# Nanobody substitutions against a Flavobacterium LexA family regulator

The target is a LexA family transcriptional regulator from an unclassified Flavobacterium.

Target sequence: MQDKNIQNATDVIARLKEVLKIRKDIQLAEFLNVRPNTISTWKKRNTLDYDALIRICDLYELDLNEILLGKNRMAGLSSETPLLKREVLFQYTAGTDRGALMEGTTRYNFPFISTEQSMAFQVVGNNMFPVIEENTFVICEKTFLYDVRENWLVVVVSKQKGMFVNRIAGNPGHMGELVLTNENKRYNDIRLLFTEIDEIWRIIGILSYDIRSEEQVSDTAPSQQTLADVK

Starting nanobody, numbered sequentially: QVQLVESGGGLVQAGDSLRLSCAASGRTYDIYDLGWFRQAPGKERERVASIEWEDPSTDYADSVKGRFTISRDNAKRTLYLQMNTLKPEDTAVYYCAALLGVFLMYWGQGTQVTVSS

Predicted structure:
């Protein structure tokens, strides 16, 4: 039984042919192991053999939502979020060759992110432990200095001073500066003049991506670094 | 807390070689990445080469690949840039930069390289 609101069979067949790189219906019929006129019958009756479609999509690892509905399951989010791993953070912070850097950066659709101005940064350093752990990603929305509020978690980028993953302290903007605090008490407060700040991002989520987070032993121990932290 | 001092710049002819040095002093135990940047008159600062501290992986701008080599000597706390087959378009102020583990950035004051044709 087929829901008449699901999809036009001609469109589904067209998408399947495109993904399989098949030009003719007879070639598709051979793939599906059906008679040559079965495809035209499906188009005419607006019907599909869903068991056959599922088998082919499973066999060739095709996305059923793309084929049946014309949708990527992650499609419909308002933005694709660039993900900046530690390897590119030096160049990003320095502000050089941003066009080339961003062109080469992998983008992801994170669930529950609906803003067009988003970024994910890999956390380098242990200064926000235990709230934000090293090697996790902070998912951020673009913000502006005049909009920031006390106690926000932020990423601040300064070409002169570095990249800071911190909490906003006290009275933001007092005397033209931003005071940033660390959750790890080993680290001192940071003071940045507004003129030193090139970008500021509000952290809205944290994603742990490190599946190998075991602490490494000293250089004098037998090698156990085959399970080392992702660096 | 970290100071970077570049040296080795100067006036040279096209085709010549130069070696730039960047001496790091102060609290250098936390350096994560090192790099060379340059800024030509009337242009934006651009990355030339970078090197990671723990894993000596290097990266180069396309315009210098095969001609420039970045290296470091951890015992001397010094970063180097070997510049071969210099061209007039390499004329710029060259800056050394360091990124520390909690992502503090430090810049040197720069050294002038001028390549005449």
């Amino acid at each position: 039984m087929q829901d008449k609101n699901i999809q036009n069979a001609t469109d589904v067949i067209a998408r399947l042919k495109e993904v399989l790189k098949i030009r003719k219906d007879i070639q598709l019929a051979e793939f599906l192991n059906v008679r040559p006129n079965t495809i035209s019958t499906w188009k005419k009756r607006n019907t599909l053999d869903y068991d056959a479609l599922i088998r082919i999509c499973d066999l060739y690892e095709l996305d059923l939502n793309e084929i049946l509905l014309g949708k990527n399951r992650m499609a419909g989010l308002s933005s694709e979020t660039p993900l900046l791993k530690r390897e590119v953070l030096f160049q990003y912070t320095a502000g050089t060759d941003r066009g080339a850097l961003m062109e080469g950066t992998t983008r992801y659709n994170f669930p529950f992110i609906s803003t067009e101005q988003s970024m994910a940064f890999q956390v380098v350093g242990n200064n926000m432990f235990p709230v934000i752990e090293e090697n996790t990603f902070v998912i951020c929305e673009k913000t502006f200095l005049y909009d920031v509020r006390e106690n926000w978690l932020v990423v601040v980028v300064s070409k002169q001073k570095g990249m800071f993953v911190n909490r906003i302290a006290g009275n933001p903007g007092h005397m033209g500066e931003l005071v940033l605090t660390n959750e790890n008490k080993r680290y001192n407060d940071i003071r940045l003049l507004f003129t030193e700040i090139d970008e500021i991002w509000r952290i809205i989520g944290i994603l742990s991506y490190d599946i190998r987070s075991e602490e490494q032993v000293s250089d004098t121990a037998p090698s156990q670094q085959t399970l080392a932290d992702v660096k | 807390q970290v100071q970077l001092v570049e040296s080795g710049g100067g006036l040279v002819q096209a085709g010549d070689s130069l070696r730039l040095s960047c001496a790091a002093s102060g609290r250098t135990y936390d350096i994560y990445d090192l790099g060379w940047f340059r800024q030509a008159p009337g242009k934006e600062r651009e990355r030339v080469a970078s090197i990671e501290w723990e894993d000596p992986s290097t990266d180069y701008a396309d315009s210098v690949k095969g001609r420039f080599t970045i290296s470091r000597d951890n015992a001397k706390r010094t970063l180097y840039l070997q510049m071969n087959t210099l061209k007039p378009e390499d004329t710029a102020v060259y800056y050394c930069a360091a990124l520390l583990g909690v992502f503090l950035m430090y810049w040197g004051q720069g050294t002038q390289v001028t390549v005449s044709s």

All structures and binding outcomes here are computed, and none is measured.

## 1. Tyr32Asp + Leu99Trp + Met105Leu

This mutant is a large predicted loss against the starting baseline. Originally, Tyr32 in CDR1 meets target Arg86 and Val124, while Leu99 and Met105 in CDR3 both lie against target Phe90. The mutant cannot be placed reliably, and no single substitution can be blamed.

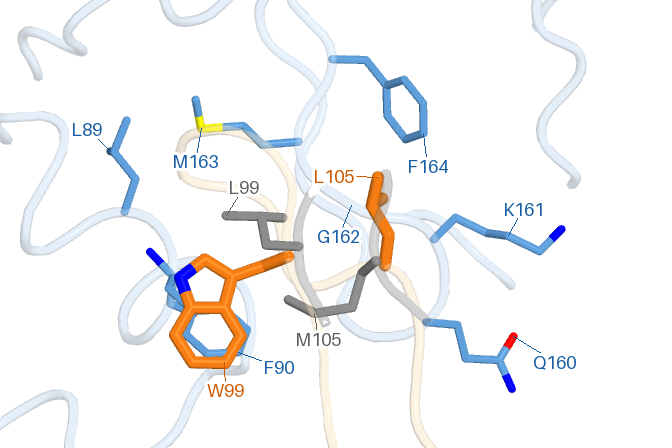
Met105Leu and Leu99Trp overlaid on the baseline pose near target Phe90 and Lys161, with old side chains gray, new ones orange and target residues blue. Here and below, any dashes link polar atoms that lie close in one sampled model; the discussion ignores those that don't recur across predictions.

## 2. Tyr32Leu

Tyr32Leu is predicted to be advantageous and becomes the baseline. Leucine keeps the contact with target Arg86 but gives up Val124, while binder Val102 in CDR3 gains target Asn127. Removing the bulky phenol may let CDR3 settle differently.

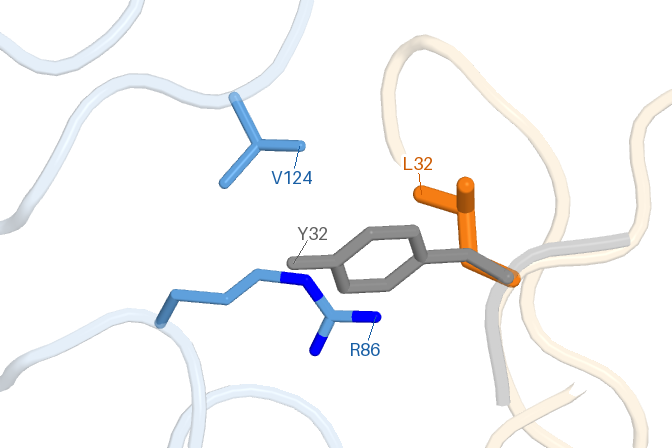
Tyr32Leu beside target Arg86 and Val124.

## 3. Leu32His + Leu34Met + Phe103Tyr

Predicted affinity is higher, and all three substitutions carry forward. In CDR1, His32 leaves target Arg86 and only grazes Val124, while position 34 stays at the fringe of target Phe90. In CDR3, Tyr103 preserves phenylalanine's contacts with target Leu89, Val124 and Met163, including the backbone hydrogen bond to Met163. Binder Val102 gains target Gly125, and binder Asp33 loses a salt bridge to target Arg86. The credit cannot be divided.

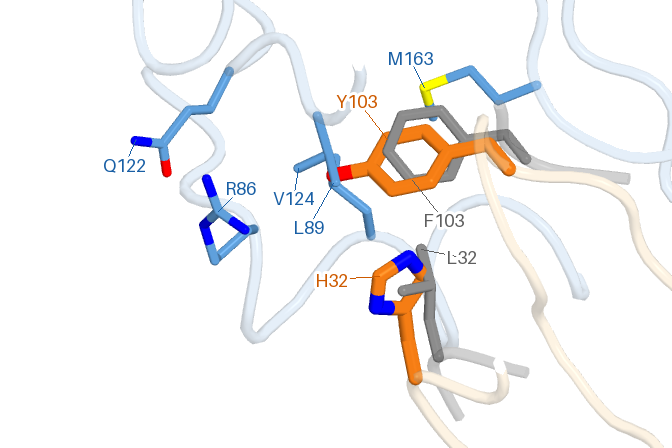
Phe103Tyr and Leu32His with target Arg86, Leu89, Val124 and Met163.

## 4. Leu99Tyr

Leu99Tyr comes out behind in the prediction. Leucine touches target Phe90, whereas tyrosine also reaches Leu89 and Thr93, and binder Val102 loses target Tyr187. The larger ring may win helix contact at the expense of the rest of CDR3.

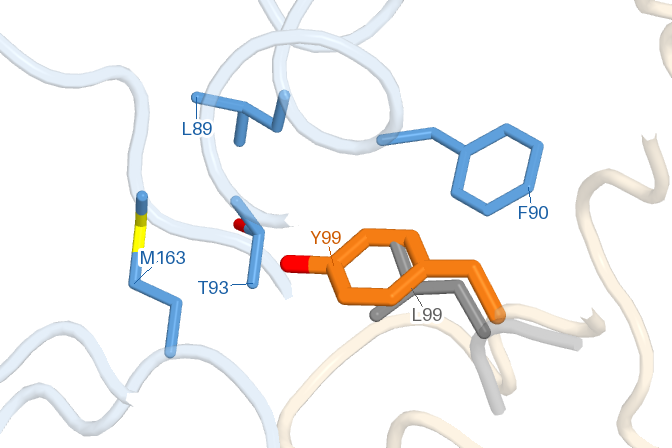
Leu99Tyr among target Leu89, Phe90 and Thr93.

## 5. Gly101Pro

Gly101Pro is a predicted loss. This CDR3 glycine brushes target Val124; proline finds no lasting partner, and neighbouring Val102 loses target Gly125. Proline's restricted backbone may disfavor a loop shape that glycine allows.

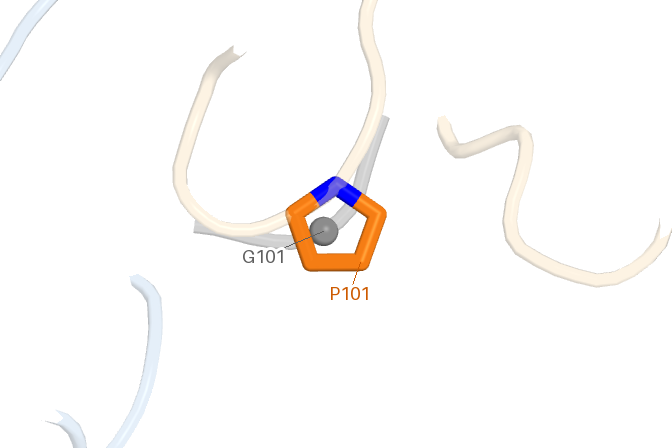
Gly101Pro, with no target residue near enough to draw.

## 6. Gly35Leu + Glu52Arg + Ala98Val

The combination is predicted to be severely damaging. In the baseline, Gly35 in CDR1 and Ala98 in CDR3 sit at the edge of target Phe90, and Glu52 in CDR2 skims target Glu87. No dependable pose emerges. Crowding around Phe90 is plausible but inseparable from the charge reversal.

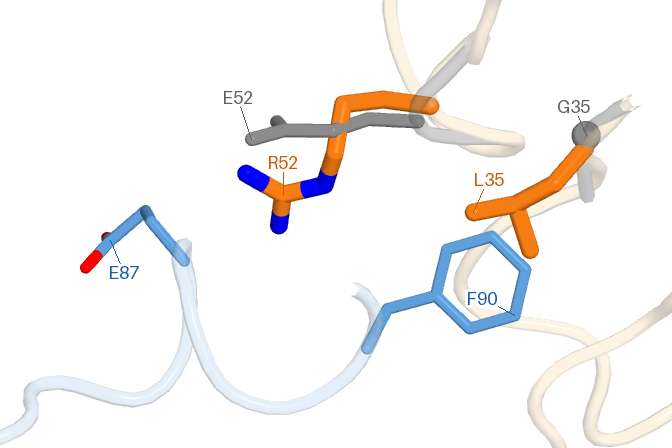
Glu52Arg and Gly35Leu overlaid on the baseline pose near target Glu87 and Phe90.

## 7. Tyr103Gly

Predicted affinity is lower with Tyr103Gly. The backbone hydrogen bond to target Met163 survives, but the ring's packing against Leu89, Val124 and Met163 disappears. Binder Val102 also loses target Gly125 and Asn127, and binder Met105 loses its packing with target Lys161. Backbone pairing apparently works better with this hydrophobic patch covered by a ring.

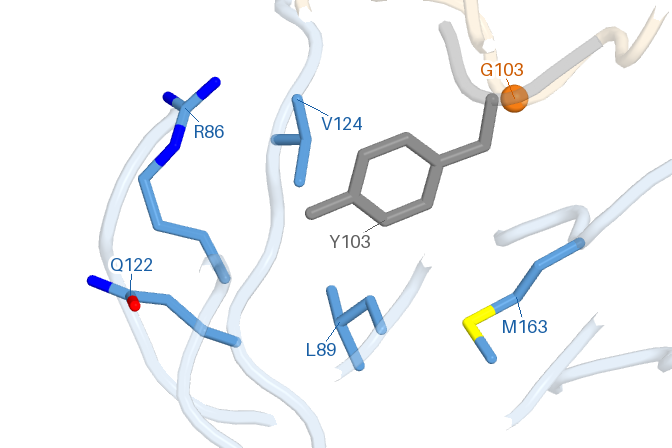
Tyr103Gly facing target Leu89, Val124 and Met163.

## 8. Met105Ser

Met105Ser brings a large predicted loss. Methionine lies against target Phe90, Thr93, Ala94 and Lys161, and its backbone hydrogen-bonds to that of Lys161. With serine, the nanobody has no convincing placement. A short polar side chain probably cannot fill this largely nonpolar space between helix and strand.

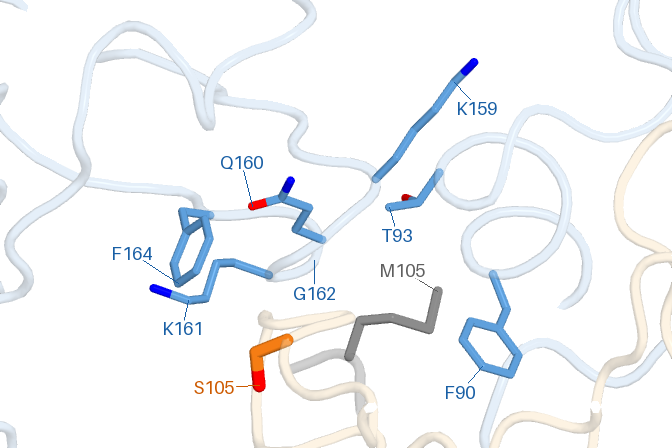
Met105Ser with target Phe90, Thr93 and Lys161.

## 9. Asp33Arg

Asp33Arg in CDR1 comes out far behind in the prediction. Both side chains touch target Phe90, but the nanobody moves: its Val102 trades target Gly125, Asn127 and Tyr187 for Leu89 and Val124, and its Tyr103 gains target Phe164. A long cation near target Arg86 may drive the displacement.

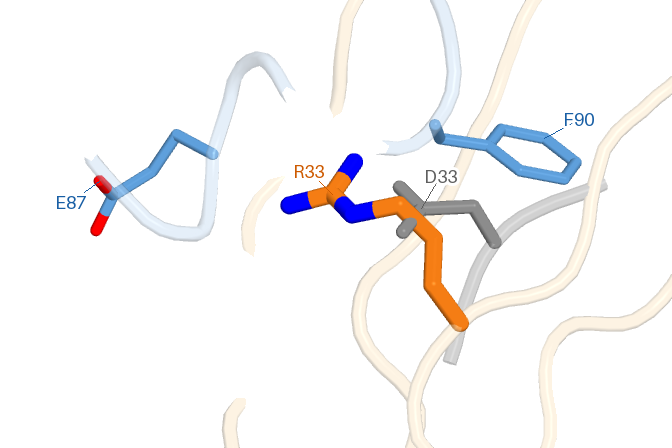
Asp33Arg beside target Glu87 and Phe90.

## 10. Arg27Gln + Tyr103Val + Leu104Gly

Predicted affinity is much lower for this mutant. Arg27 in CDR1 has no stable target contact to lose, but Tyr103 covers the patch around target Met163, and Leu104 rests against target Phe164. Shrinking both CDR3 side chains is a likely cause, though the pose is too uncertain to show it.

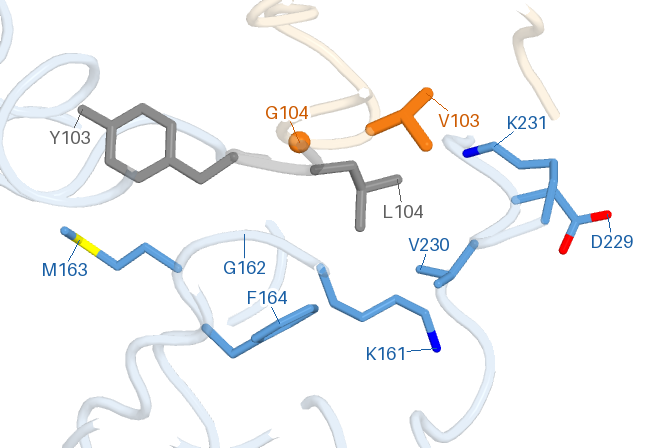
Tyr103Val and Leu104Gly overlaid on the baseline pose near target Met163 and Phe164.

## 11. Tyr103Ile

Tyr103Ile is predicted to be strongly damaging. Isoleucine retains target Val124, Met163 and the backbone hydrogen bond but misses Leu89, and binder Val102 loses target Gly125. Hydrophobicity seems no substitute for the ring's reach. The contacts do not explain why the loss exceeds glycine's.

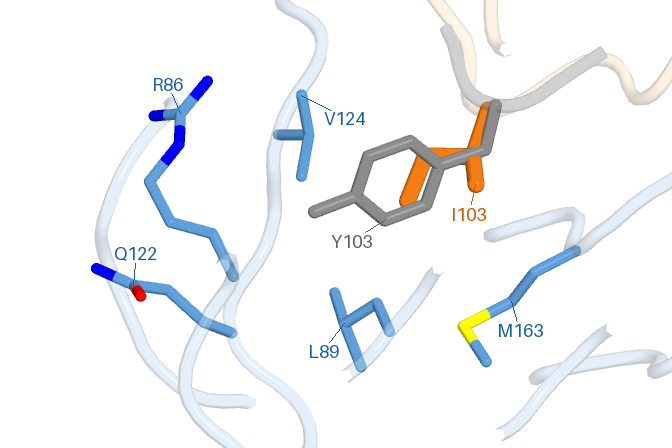
Tyr103Ile facing target Leu89, Val124 and Met163.

## 12. Ala98Ile + Val102Leu + Tyr103Phe

These CDR3 substitutions give a large predicted loss. Baseline Ala98 borders target Phe90 and Val102 meets target Gly125, Asn127 and Tyr187; the mutant has no trustworthy pose to compare. Phe103 is accommodated in earlier baselines, so added bulk at 98 or 102 is the likelier, unproven, cause.

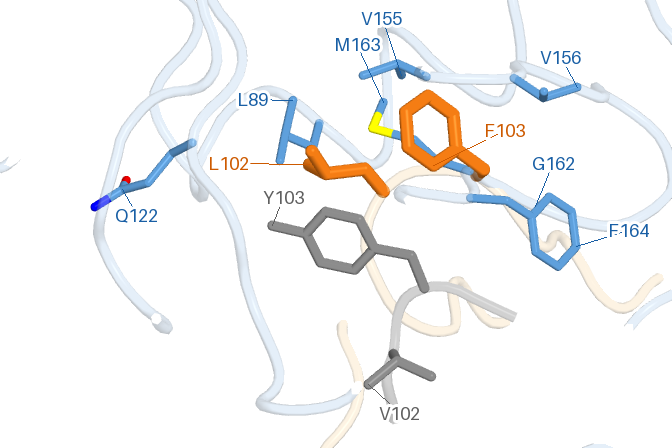
Tyr103Phe and Val102Leu overlaid on the baseline pose near target Leu89, Met163 and Phe164.

## 13. Met105Leu

Met105Leu is predicted to be damaging. Leucine keeps target Phe90, Ala94 and Lys161, backbone bond included, and adds Lys159 and Gly162, but loses Thr93. Binder Val102 also loses target Asn127. Unbranched methionine may reach the helix better.

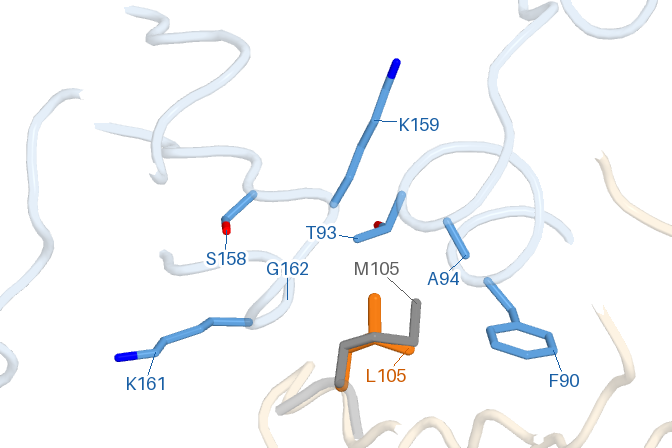
Met105Leu among target Phe90, Thr93, Ala94 and Lys161.

## 14. Asp30Ser + Asp33Tyr + Val102Pro

This mutant falls far behind in the prediction. CDR1 position 30 forms no consistent contact either way. Tyr33 adds target Glu87 to Phe90, and Pro102 loses target Gly125. The nanobody repositions, bringing framework Arg45 to target Thr96 and separating binder Tyr103 from target Leu89 and Met163. The broken backbone bond to Met163 may matter, but cannot be assigned to one substitution.

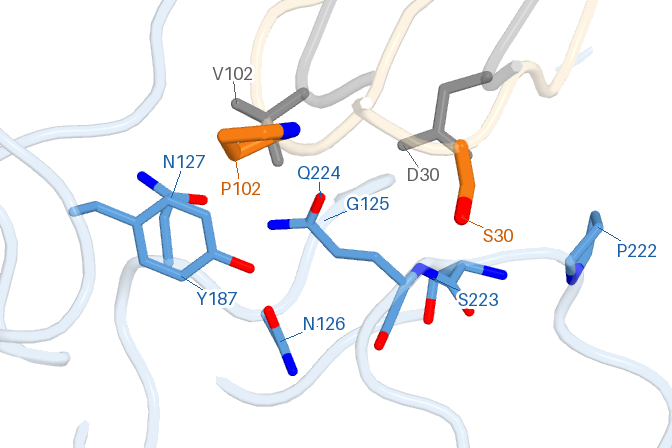
Val102Pro and Asp30Ser with target Gly125, Asn127 and Tyr187.

## 15. Asp33His

Asp33His is a predicted gain and joins the baseline. Histidine keeps target Phe90 and adds Glu87. A compact, mostly neutral ring may suit these aromatic and acidic neighbours better than negative aspartate or long arginine. Tyrosine reaches the same residues in mutant 14, where other substitutions obscure its effect.

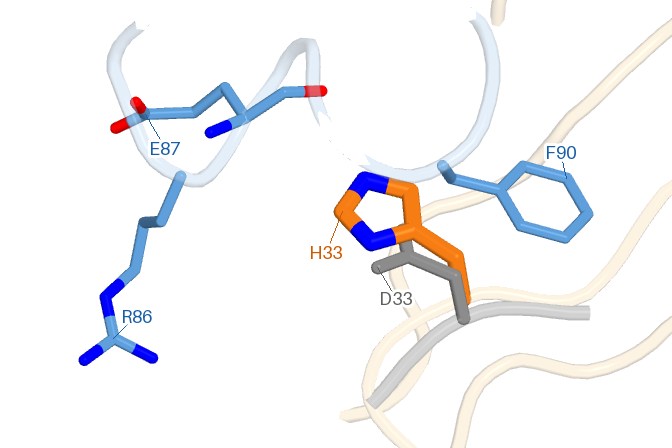
Asp33His beside target Arg86, Glu87 and Phe90.

## 16. Met105Leu

On the His33 baseline, Met105Leu again lowers predicted affinity. Leucine keeps the backbone bond and lies against target Lys159 and Lys161, but once more misses Thr93. The repeat suggests that extra contact with the lysines does not replace methionine's fit along the helix.

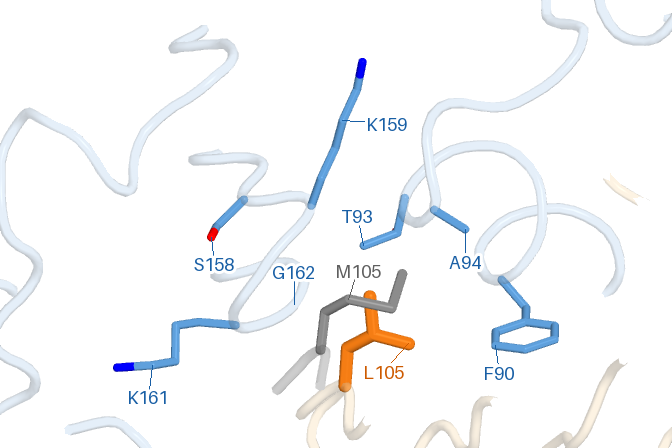
Met105Leu with target Phe90, Thr93, Lys159 and Lys161.

## 17. Val102Pro

Val102Pro alone is a predicted loss. Proline retains target Asn127 and Tyr187 but loses Gly125, while binder Tyr103 gains a hydrogen bond to the backbone of target Gln122. That bond apparently fails to offset the lost contact or a stiffer loop.

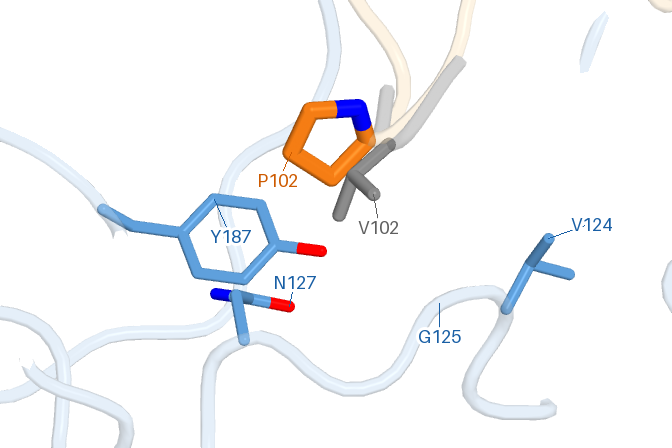
Val102Pro near target Gly125, Asn127 and Tyr187.

## Final design

The best design is mutant 15, carrying Tyr32His + Asp33His + Leu34Met + Phe103Tyr relative to the start. It comes out far ahead of the starting nanobody in the prediction, with moderate confidence in its interface.

Final sequence: QVQLVESGGGLVQAGDSLRLSCAASGRTYDIHHMGWFRQAPGKERERVASIEWEDPSTDYADSVKGRFTISRDNAKRTLYLQMNTLKPEDTAVYYCAALLGVYLMYWGQGTQVTVSS

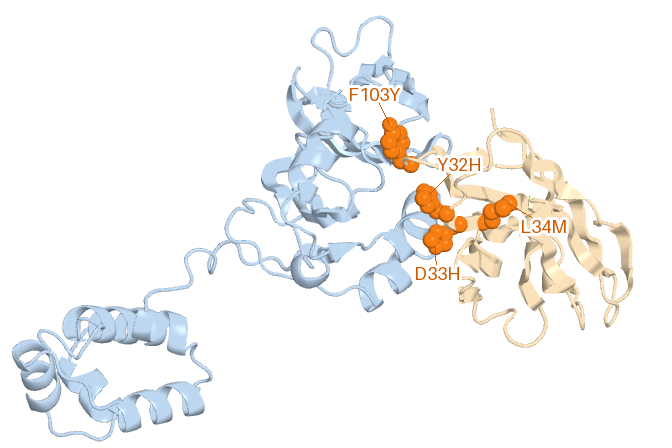
The final complex, with the target pale blue, the binder pale orange and side chains that differ from the start as orange spheres.

## What this target wants

The predictions favor surrounding target Phe90 with binder His33, Phe37, Ser50, Ala97, Leu99 and Met105. Histidine is preferred at 33, leucine over tyrosine at 99, and long, flexible, nonpolar methionine at 105. Framework Arg47 and Trp107 extend the contact to target Gln91 and Ala94.

They also favor CDR3 backbone pairing, from binder 103 to target Met163 and from binder 105 to target Lys161. An aromatic ring suits 103, Leu104 covers target Phe164, and Val102 fits target Gly125, Asn127 and Tyr187.

The predictions disfavor proline at 101 or 102, arginine at 33, losing the ring at 103, and serine or leucine at 105. At 32, leucine is preferred to tyrosine, and histidine works in combination. Added bulk at 35 or 98 is suspect, though tested only alongside other substitutions. Across these mutants, new contacts bring no predicted gain when CDR3 loses existing ones.